Nanobody design against a bacterial TusA-related sulfurtransferase

The target was a bacterial TusA-related sulfurtransferase: MAVKFEQTGDGAYSLDVRGYSCPHPQMYTKKALEKMAAGDVLTLQFDNPSSGESILAMCESSGNELIDRADGSDGSTWKIQKA

The starting nanobody, numbered sequentially rather than by an antibody scheme, was: QVQLQESGGGLVAAGGSLRLSCAASGNTSSIDEIGWYRQAPGKERELVASIDTIDLLLYADSVKGRFTISRDNAKNTVYLAMASLKPEDTAVYYCAAVVNRDGGKYLTNPGGVDYWGQGTQVTVSS

The two are predicted to dock like this:
């Protein structure tokens, strides 16, 4: 199944990986960030609870910064700034 | 060592649909990312859509919701289905590919593109 990665403005992107289980949300998030320029912001949606831990670990190891998070019972929306 | 051949361009009325094809040949297994740029008269080339080896699809803001990129690996062909066409979509559409296994090259940076097709004209009449 294809995953949509969209520009939402100048230096802004969105990625929706709701419905995916490990390891796909972290894998797609990493690849999306690799395609972005430094300073760009990704708005990420996911709903697998275990994906949050792996995505956070990836951010710490890669230097990308989690700049906003909203976690709810229906899933999470995070903003990650490309280093 | 990769050749890209576009087809499917033409004249279409506003609100219409068109499907572009990009047939890849040569060392196609080396392609990391393939997609479409367009260049309108008097403007710079801009990325329209791309697809990579893990099926991560990128769309430009100006075409999201209207254009769909897809591929058929058995045919080594990438498609751009264009719907709800506007006169602003008038451009030469180029297939583009990146063959960089070491990372660091992506279609989001046109200086990193390894192969370009020859282009196909899309004209949307008002």
């Amino acid at each position: 199944m294809a995953v949509k990665f969209e520009q939402t403005g100048d230096g802004a992107y969105s990625l929706d990986v709701r419905g995916y289980s490990c390891p796909h949300p972290q894998m797609y998030t990493k690849k999306a960030l690799e395609k972005m320029a430094a300073g760009d912001v990704l708005t990420l949606q996911f709903d697998n609870p275990s994906s949050g831990e792996s995505i956070l670990a990836m951010c710490e190891s890669s230097g990308n910064e989690l700049i906003d998070r909203a976690d709810g019972s229906d899933g999470s929306t995070w903003k990650i700034q490309k280093a | 060592q990769v050749q890209l051949q576009e087809s499917g361009g033409g004249l279409v009325a506003a609100g219409g649909s068109l499907r572009l094809s990009c047939a890849a040949s040569g060392n196609t297994s080396s392609i990391d990312e393939i997609g479409w740029y367009r260049q309108a008269p008097g403007k710079e080339r801009e990325l329209v859509a791309s697809i990579d080896t893990i099926d991560l699809l990128l769309y430009a803001d100006s075409v999201k919701g209207r254009f769909t990129i897809s591929r058929d690996n058995a045919k080594n062909t990438v498609y751009l289905a264009m719907a709800s066409l506007k006169p602003e979509d008038t451009a030469v559409y180029y297939c583009a590919a990146v063959v960089n296994r070491d990372g660091g090259k992506y279609l989001t940076n046109p200086g990193g593109v390894d192969y370009w097709g020859q282009g196909t004209q899309v004209t949307v009449s008002s």

All structures and outcomes here were predicted by a model, not measured, and real binding may differ.

Round 1 tried Y106R in the binder's CDR3, and computed binding went down sharply. Y106 had hydrogen-bonded to target E34 and rested against E34 and K35, both on a helix. With arginine, the model could not place the binder reliably. Arginine might have paired with E34, but it probably made a poor substitute for the ring lying against positively charged K35.

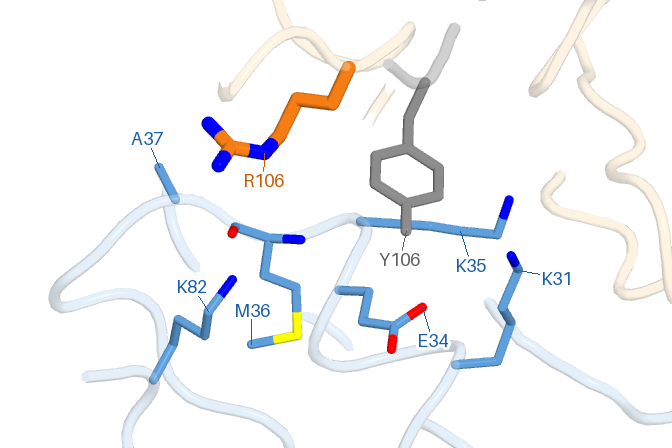
Y106R near target K31, E34 and K35, with the old side chain in gray, the new one in orange and target residues in blue. Only one of the repeated predictions is pictured each time, with dashes for its possible hydrogen bonds; a bond that most other predictions lack is treated as absent in the text.

Round 2, L56E+L58Y in CDR2, was strongly disfavored by the calculation. L56 had sat among target V3, F5, Y28, K31 and A32, where a strand meets the helix, and L58 had touched target F5, E6 and Y13. No dependable complex emerged. Burying a carboxylate in the largely nonpolar site around position 56 was a plausible cause, although the changes were not separated.

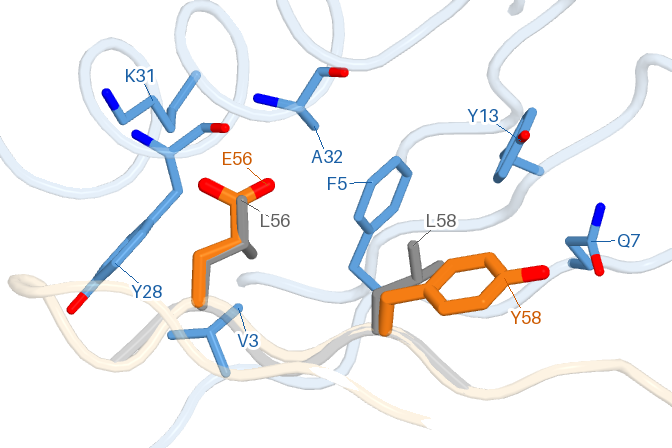
L56E+L58Y laid onto the earlier design's pose, with target V3, F5, Y13 and Y28.

In round 3, L56A+Y106D came out far behind in the prediction. Alanine removed most of the side chain that had reached between the target's strand and helix, while aspartate replaced the ring beside target E34 with a like charge. Either could have explained why the binder's position became uncertain.

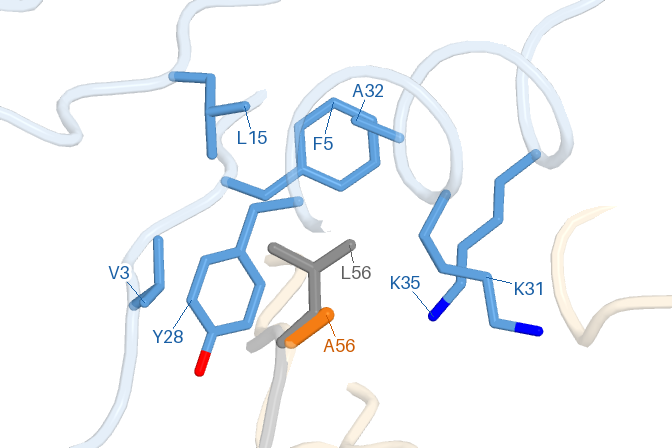
L56A laid onto the earlier design's pose, with target V3, F5, L15, Y28 and A32.

Round 4 combined L58E+Y106L, which was expected to be a much weaker binder. Glutamate put a charge where leucine had met the rings of target F5 and Y13, and a leucine side chain at 106 could not hydrogen-bond to target E34. The model found no convincing arrangement, and the share of each change was unknown.

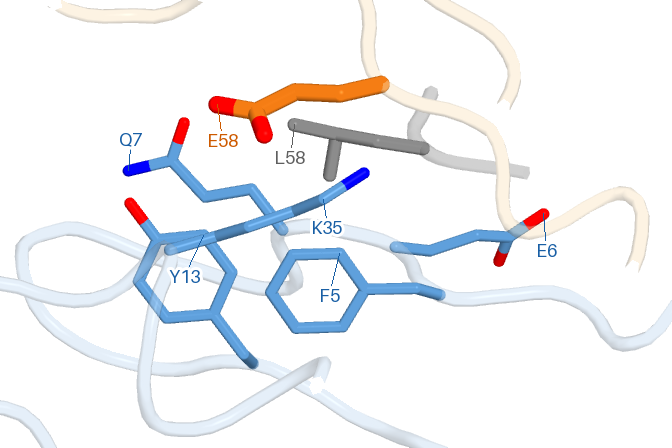
L58E beside target F5, E6, Q7 and Y13.

Round 5 made the CDR3 change R101D, and computed binding went up. Neither the arginine nor the aspartate touched the target consistently, so the contacts did not explain the gain. An effect on loop shape was possible, as was a better overall charge for approaching target K31 and K35. This design became the reference, the one on which further changes were made.

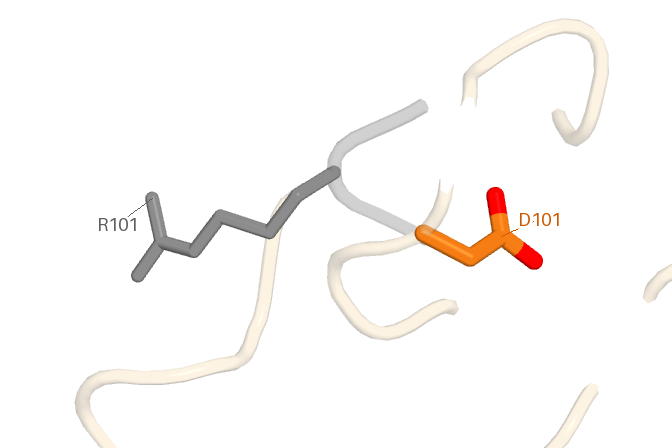
R101D, with no target residue close enough to be drawn.

Round 6 tested L58V+Y106R, a pair predicted to be very harmful. Valine shortened the side chain that had reached target F5, E6 and Y13, and arginine again displaced the tyrosine at target E34 and K35. The binder had no well-defined placement. Because Y106R had done similar damage alone, the round said little about valine.

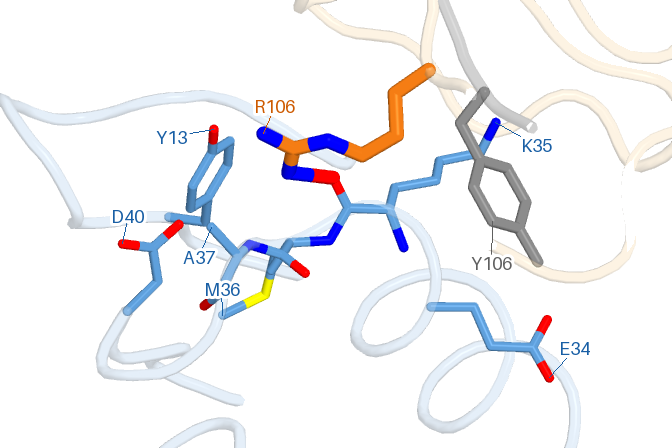
Y106R with target Y13, E34, K35 and D40.

With Y106Q in round 7, computed binding fell steeply. Glutamine can form hydrogen bonds and could in principle have served target E34, yet the model no longer settled on a complex. This suggested that a polar group was not enough without tyrosine's reach and flat surface against E34 and K35.

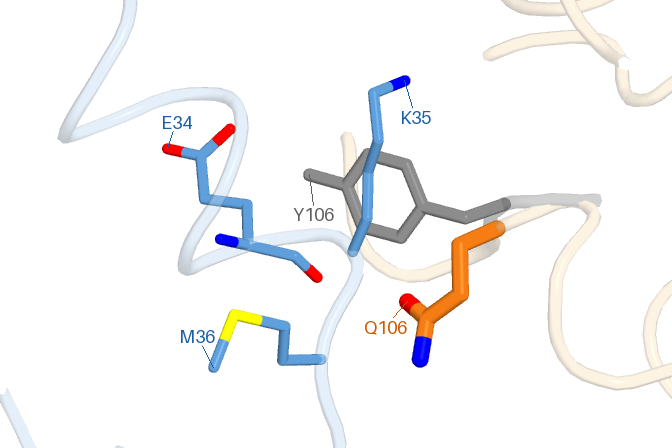
Y106Q next to target E34, K35 and M36.

Round 8 introduced D52E+L57D in CDR2, and the calculation heavily disfavored it. D52 had formed a salt bridge with target K35. L57 had touched target A2 while its backbone hydrogen-bonded to those of V3 and F5, as neighboring strands do in a sheet. The variant could not be positioned with confidence. Aspartate is a poor strand former and may have upset that pairing, or the longer glutamate may have misplaced its charge.

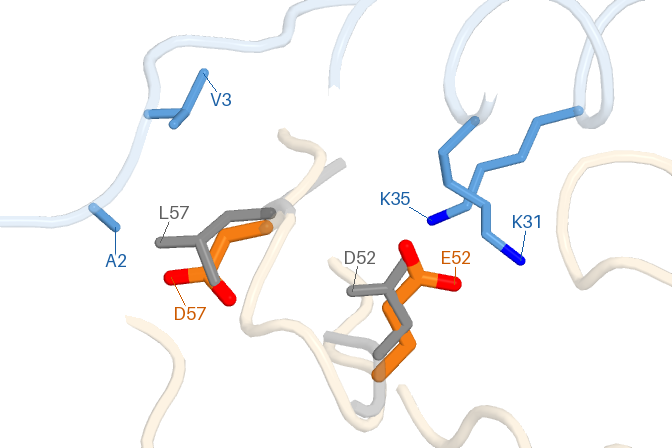
D52E+L57D with target A2, V3, K31 and K35.

Round 9 took Y106D on its own, and it came out far behind the reference in the prediction. The ring that had lain against target E34 and K35 gave way to a short acid, leaving no trustworthy complex. Any attraction to K35 apparently could not offset the lost packing and likely repulsion from E34.

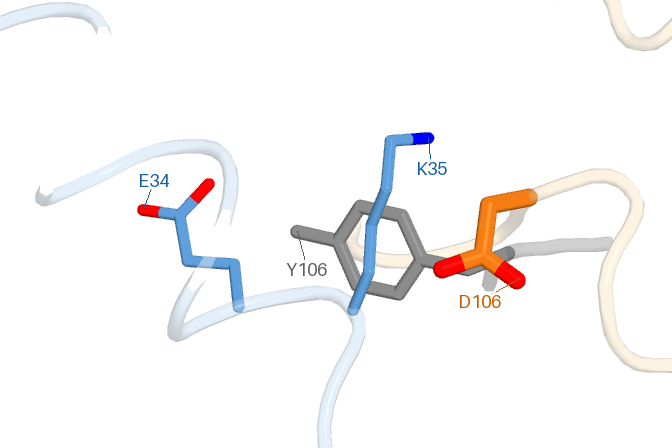
Y106D beside target E34 and K35.

I54R+L56I, in round 10, was expected to bind much more weakly. I54 in CDR2 had leaned on target Y28 and K31, with a backbone hydrogen bond to Y28. Arginine brought a positive charge toward K31, while isoleucine at 56 moved the branch point of a closely surrounded side chain. Repulsion and poor fit were both plausible, but the predicted complex was too uncertain to distinguish them.

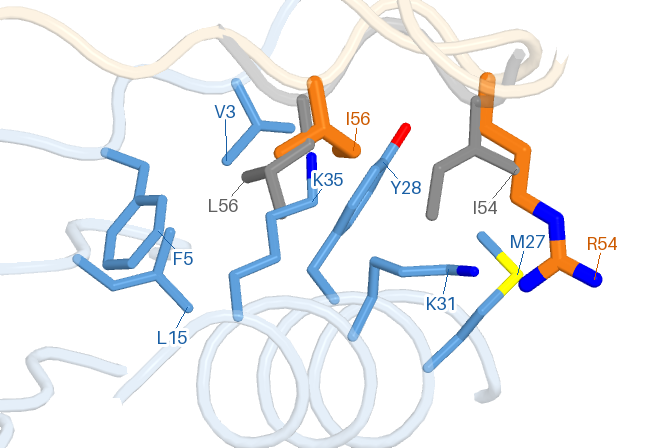
I54R+L56I laid onto the earlier design's pose, with target V3, F5, Y28 and K31.

In round 11 the changes were D52V+L56Y, and computed binding dropped a long way. Valine could not keep the salt bridge to target K35, and tyrosine asked the leucine site between target V3, F5 and the helix to accept a larger, more polar group. Either might have left the binder without a clear placement.

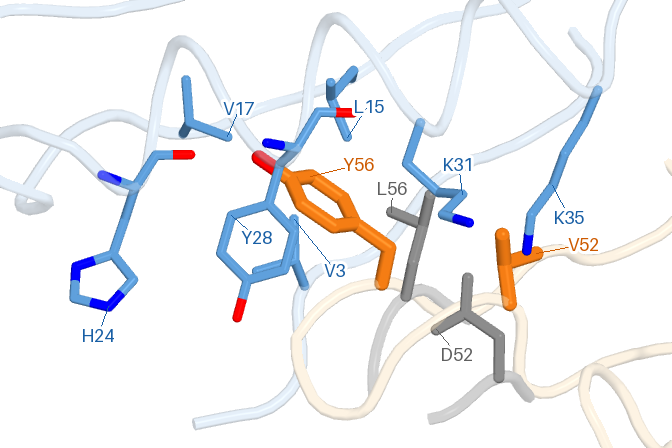
D52V+L56Y laid onto the earlier design's pose, with target V3, L15, Y28, K31 and K35.

Round 12 tried D55Y+L58Y in CDR2, which was favored by the calculation. Y55 kept the aspartate's contact with target A2 and its backbone pairing with V3. Y58 still lay against target F5 and Y13 but touched Q7 in place of E6, and binder L56 gained a contact with target K35. A ring at 58 may have suited its aromatic neighbors, though neither change was isolated. Both were carried into the reference alongside R101D. The tolerance of Y58 here also pointed toward L56E as the problem in round 2.

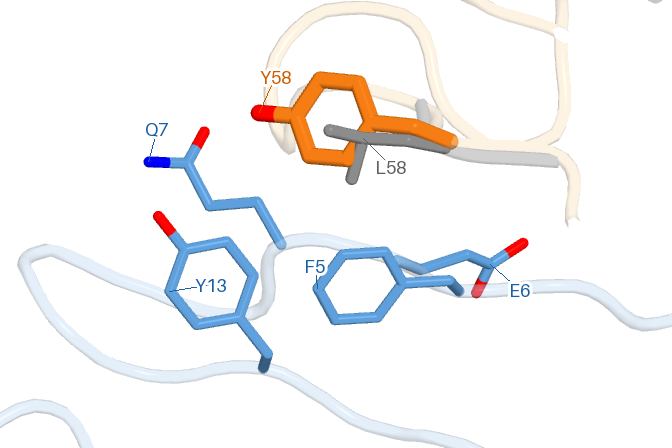
L58Y among target F5, E6, Q7 and Y13.

Round 13, E33D+L57V, was predicted to be very harmful. E33 in CDR1 had made a salt bridge with target K35, which the shorter aspartate only grazed. V57 kept the backbone pairing and the contact with target A2, and added one with K4. Elsewhere, binder Y106 picked up target K31, while binder Y55 and D61 lost touch with target A2 and T8, respectively. The missing salt bridge seemed the clearest cost, but valine may have contributed.

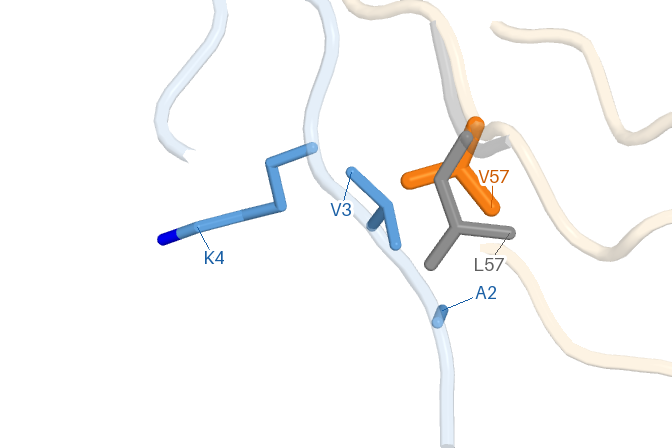
L57V alongside target A2, V3 and K4.

Round 14 made Y58R+Y106R, giving what was expected to be a far weaker binder. The ring against target F5, Q7 and Y13 and the ring against target E34 and K35 both became flexible, positively charged chains. The model offered no reliable complex, as with every earlier Y106R variant, so the effect of R58 could not be read.

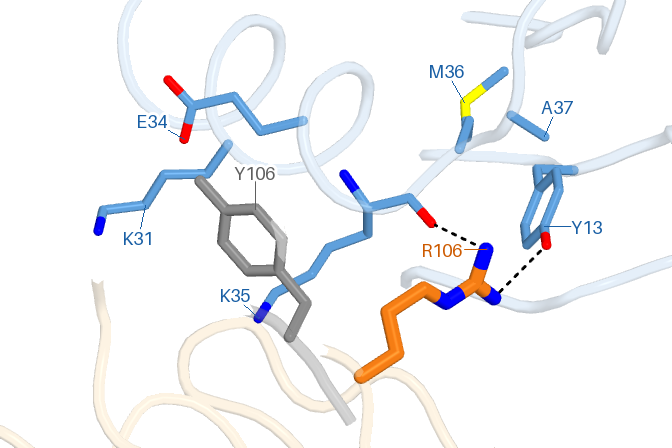
Y106R with target Y13, K31, E34 and K35.

For I54G+L56F in round 15, computed binding went down greatly. Glycine lost the contacts that I54 had made with target Y28 and K31, including the backbone hydrogen bond. F56 retained the leucine's neighbors and also reached target L15. Binder D52 gained a salt bridge to target K31, and binder L57 touched target K4. These additions did not compensate, perhaps because glycine loosened the loop or because the ring crowded its site.

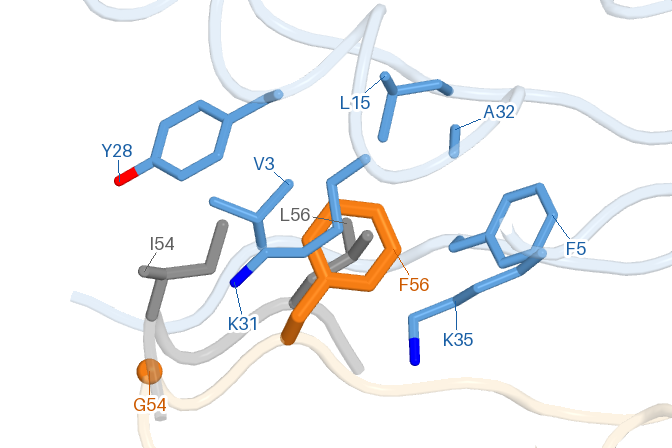
I54G+L56F with target V3, F5, L15, Y28 and K31.

In round 16, Y58F+G104P came out ahead in the prediction. F58 met the same target residues as the tyrosine, F5, Q7 and Y13, so the hydroxyl appeared dispensable. Position 104 in CDR3 had no lasting contact with the target before or after. The contacts thus left the gain unexplained, although proline may have stiffened the loop carrying Y106, or the less polar ring may have been easier to bury. Both changes joined the reference.

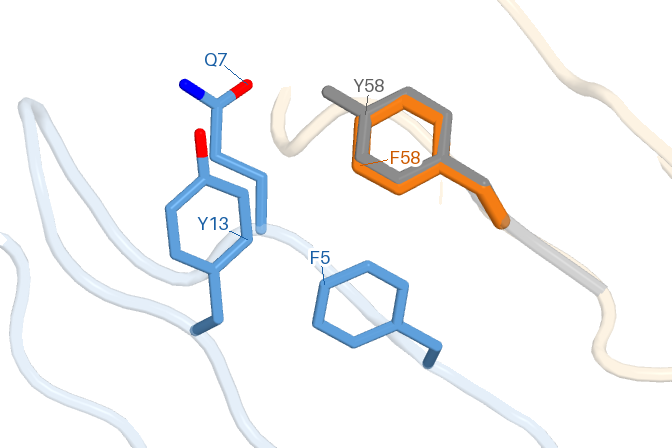
Y58F beside target F5, Q7 and Y13.

Round 17 tested F58L+Y106F, and the calculation strongly disfavored it. Leucine removed the ring beside target F5 and Y13, while phenylalanine at 106 lacked the hydroxyl that had presumably bonded to target E34. The binding arrangement became uncertain. Since earlier references had formed a modelled interface with L58, suspicion fell on the missing hydroxyl, though Y106F was not tried alone.

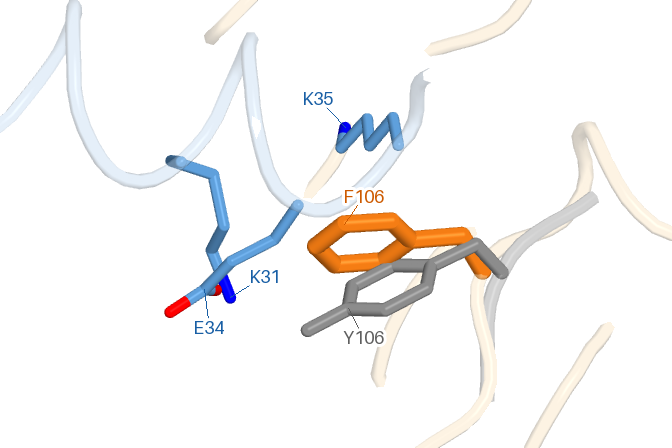
Y106F laid onto the earlier design's pose, with target K31, E34 and K35.

D52Q+Y59K followed in round 18 and fell far behind in the prediction. Glutamine removed the charge that D52 had offered target K35. Y59 in CDR2 had rested on target E6 and paired through its backbone with F5 and Q7. Lysine might have attracted E6, but no credible complex resulted. The lost salt bridge, the lost ring or both could have been responsible.

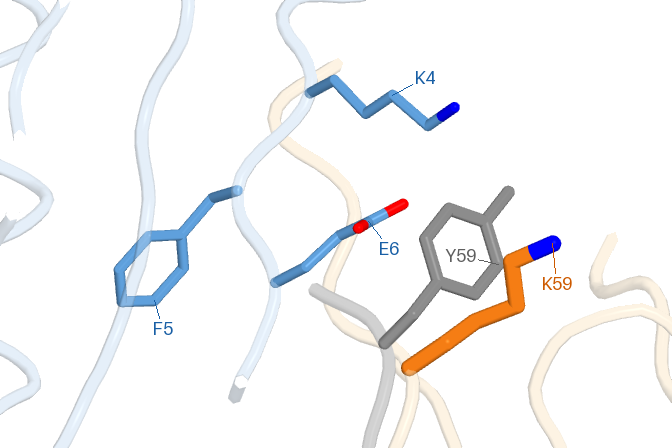
Y59K near target K4, F5 and E6.

Round 19 tried L57I, and computed binding went down. Isoleucine kept the contact with target A2 and the backbone hydrogen bonds to V3 and F5, so the contacts gave no explanation. Branching close to the backbone may have fitted less well here, which would also be consistent with the valine variant of round 13. The reference kept L57.

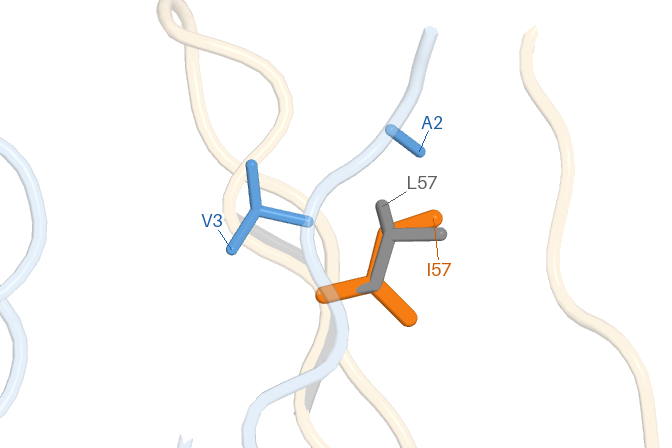
L57I next to target A2 and V3.

The best design overall came from round 16 and carried D55Y+L58F+R101D+G104P relative to the start. It was expected to be a much stronger binder than the starting nanobody, and its interface was predicted with confidence.

Its sequence was: QVQLQESGGGLVAAGGSLRLSCAASGNTSSIDEIGWYRQAPGKERELVASIDTIYLLFYADSVKGRFTISRDNAKNTVYLAMASLKPEDTAVYYCAAVVNDDGPKYLTNPGGVDYWGQGTQVTVSS

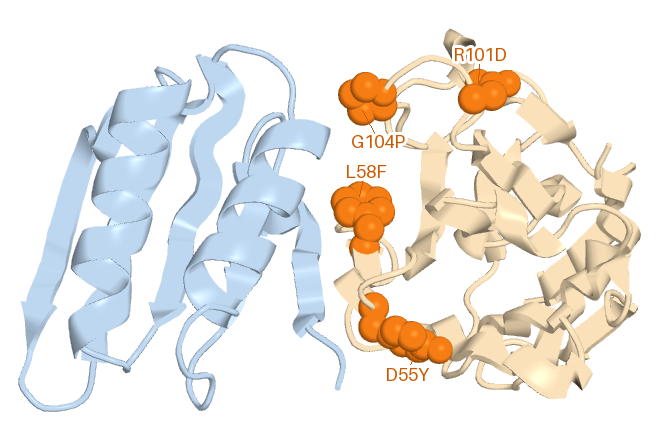
The whole final complex, with the target in pale blue, the binder in pale orange and the side chains of D55Y+L58F+R101D+G104P as orange spheres.

Taken together, the predictions favored a binder whose CDR2 ran along the target strand from V3 to Q7, paired through the backbones of positions 55, 57 and 59. Its side chains added mostly nonpolar contact: I54 against target Y28 and K31, L56 between the strand and helix, L57 against target A2, and Y59 against target E6. The better designs had an aromatic ring at 58 beside target F5 and Y13, along with tyrosine at 55, though neither was tested alone. Framework residues D61 and K64 extended the interface over target E6 to T8.

At the helix, the predictions favored surrounding target K35 with the acids E33 and D52, the ring of Y106, and a hydrogen bond from T108 to its backbone. Tyrosine at 106, which also bonded to target E34, was the best-supported preference, since arginine, glutamine and aspartate were each predicted to be very harmful alone. Away from the interface, D101 was favored and P104 was part of a favored pair.

The changes to avoid, by these calculations, were replacing Y106 and putting isoleucine at 57. On the less certain evidence of paired changes, the same went for altering the length or charge of the acids at 33 and 52, changing the size or shape of L56, removing the side chain at 54, and placing charges at 54 or 56 to 59.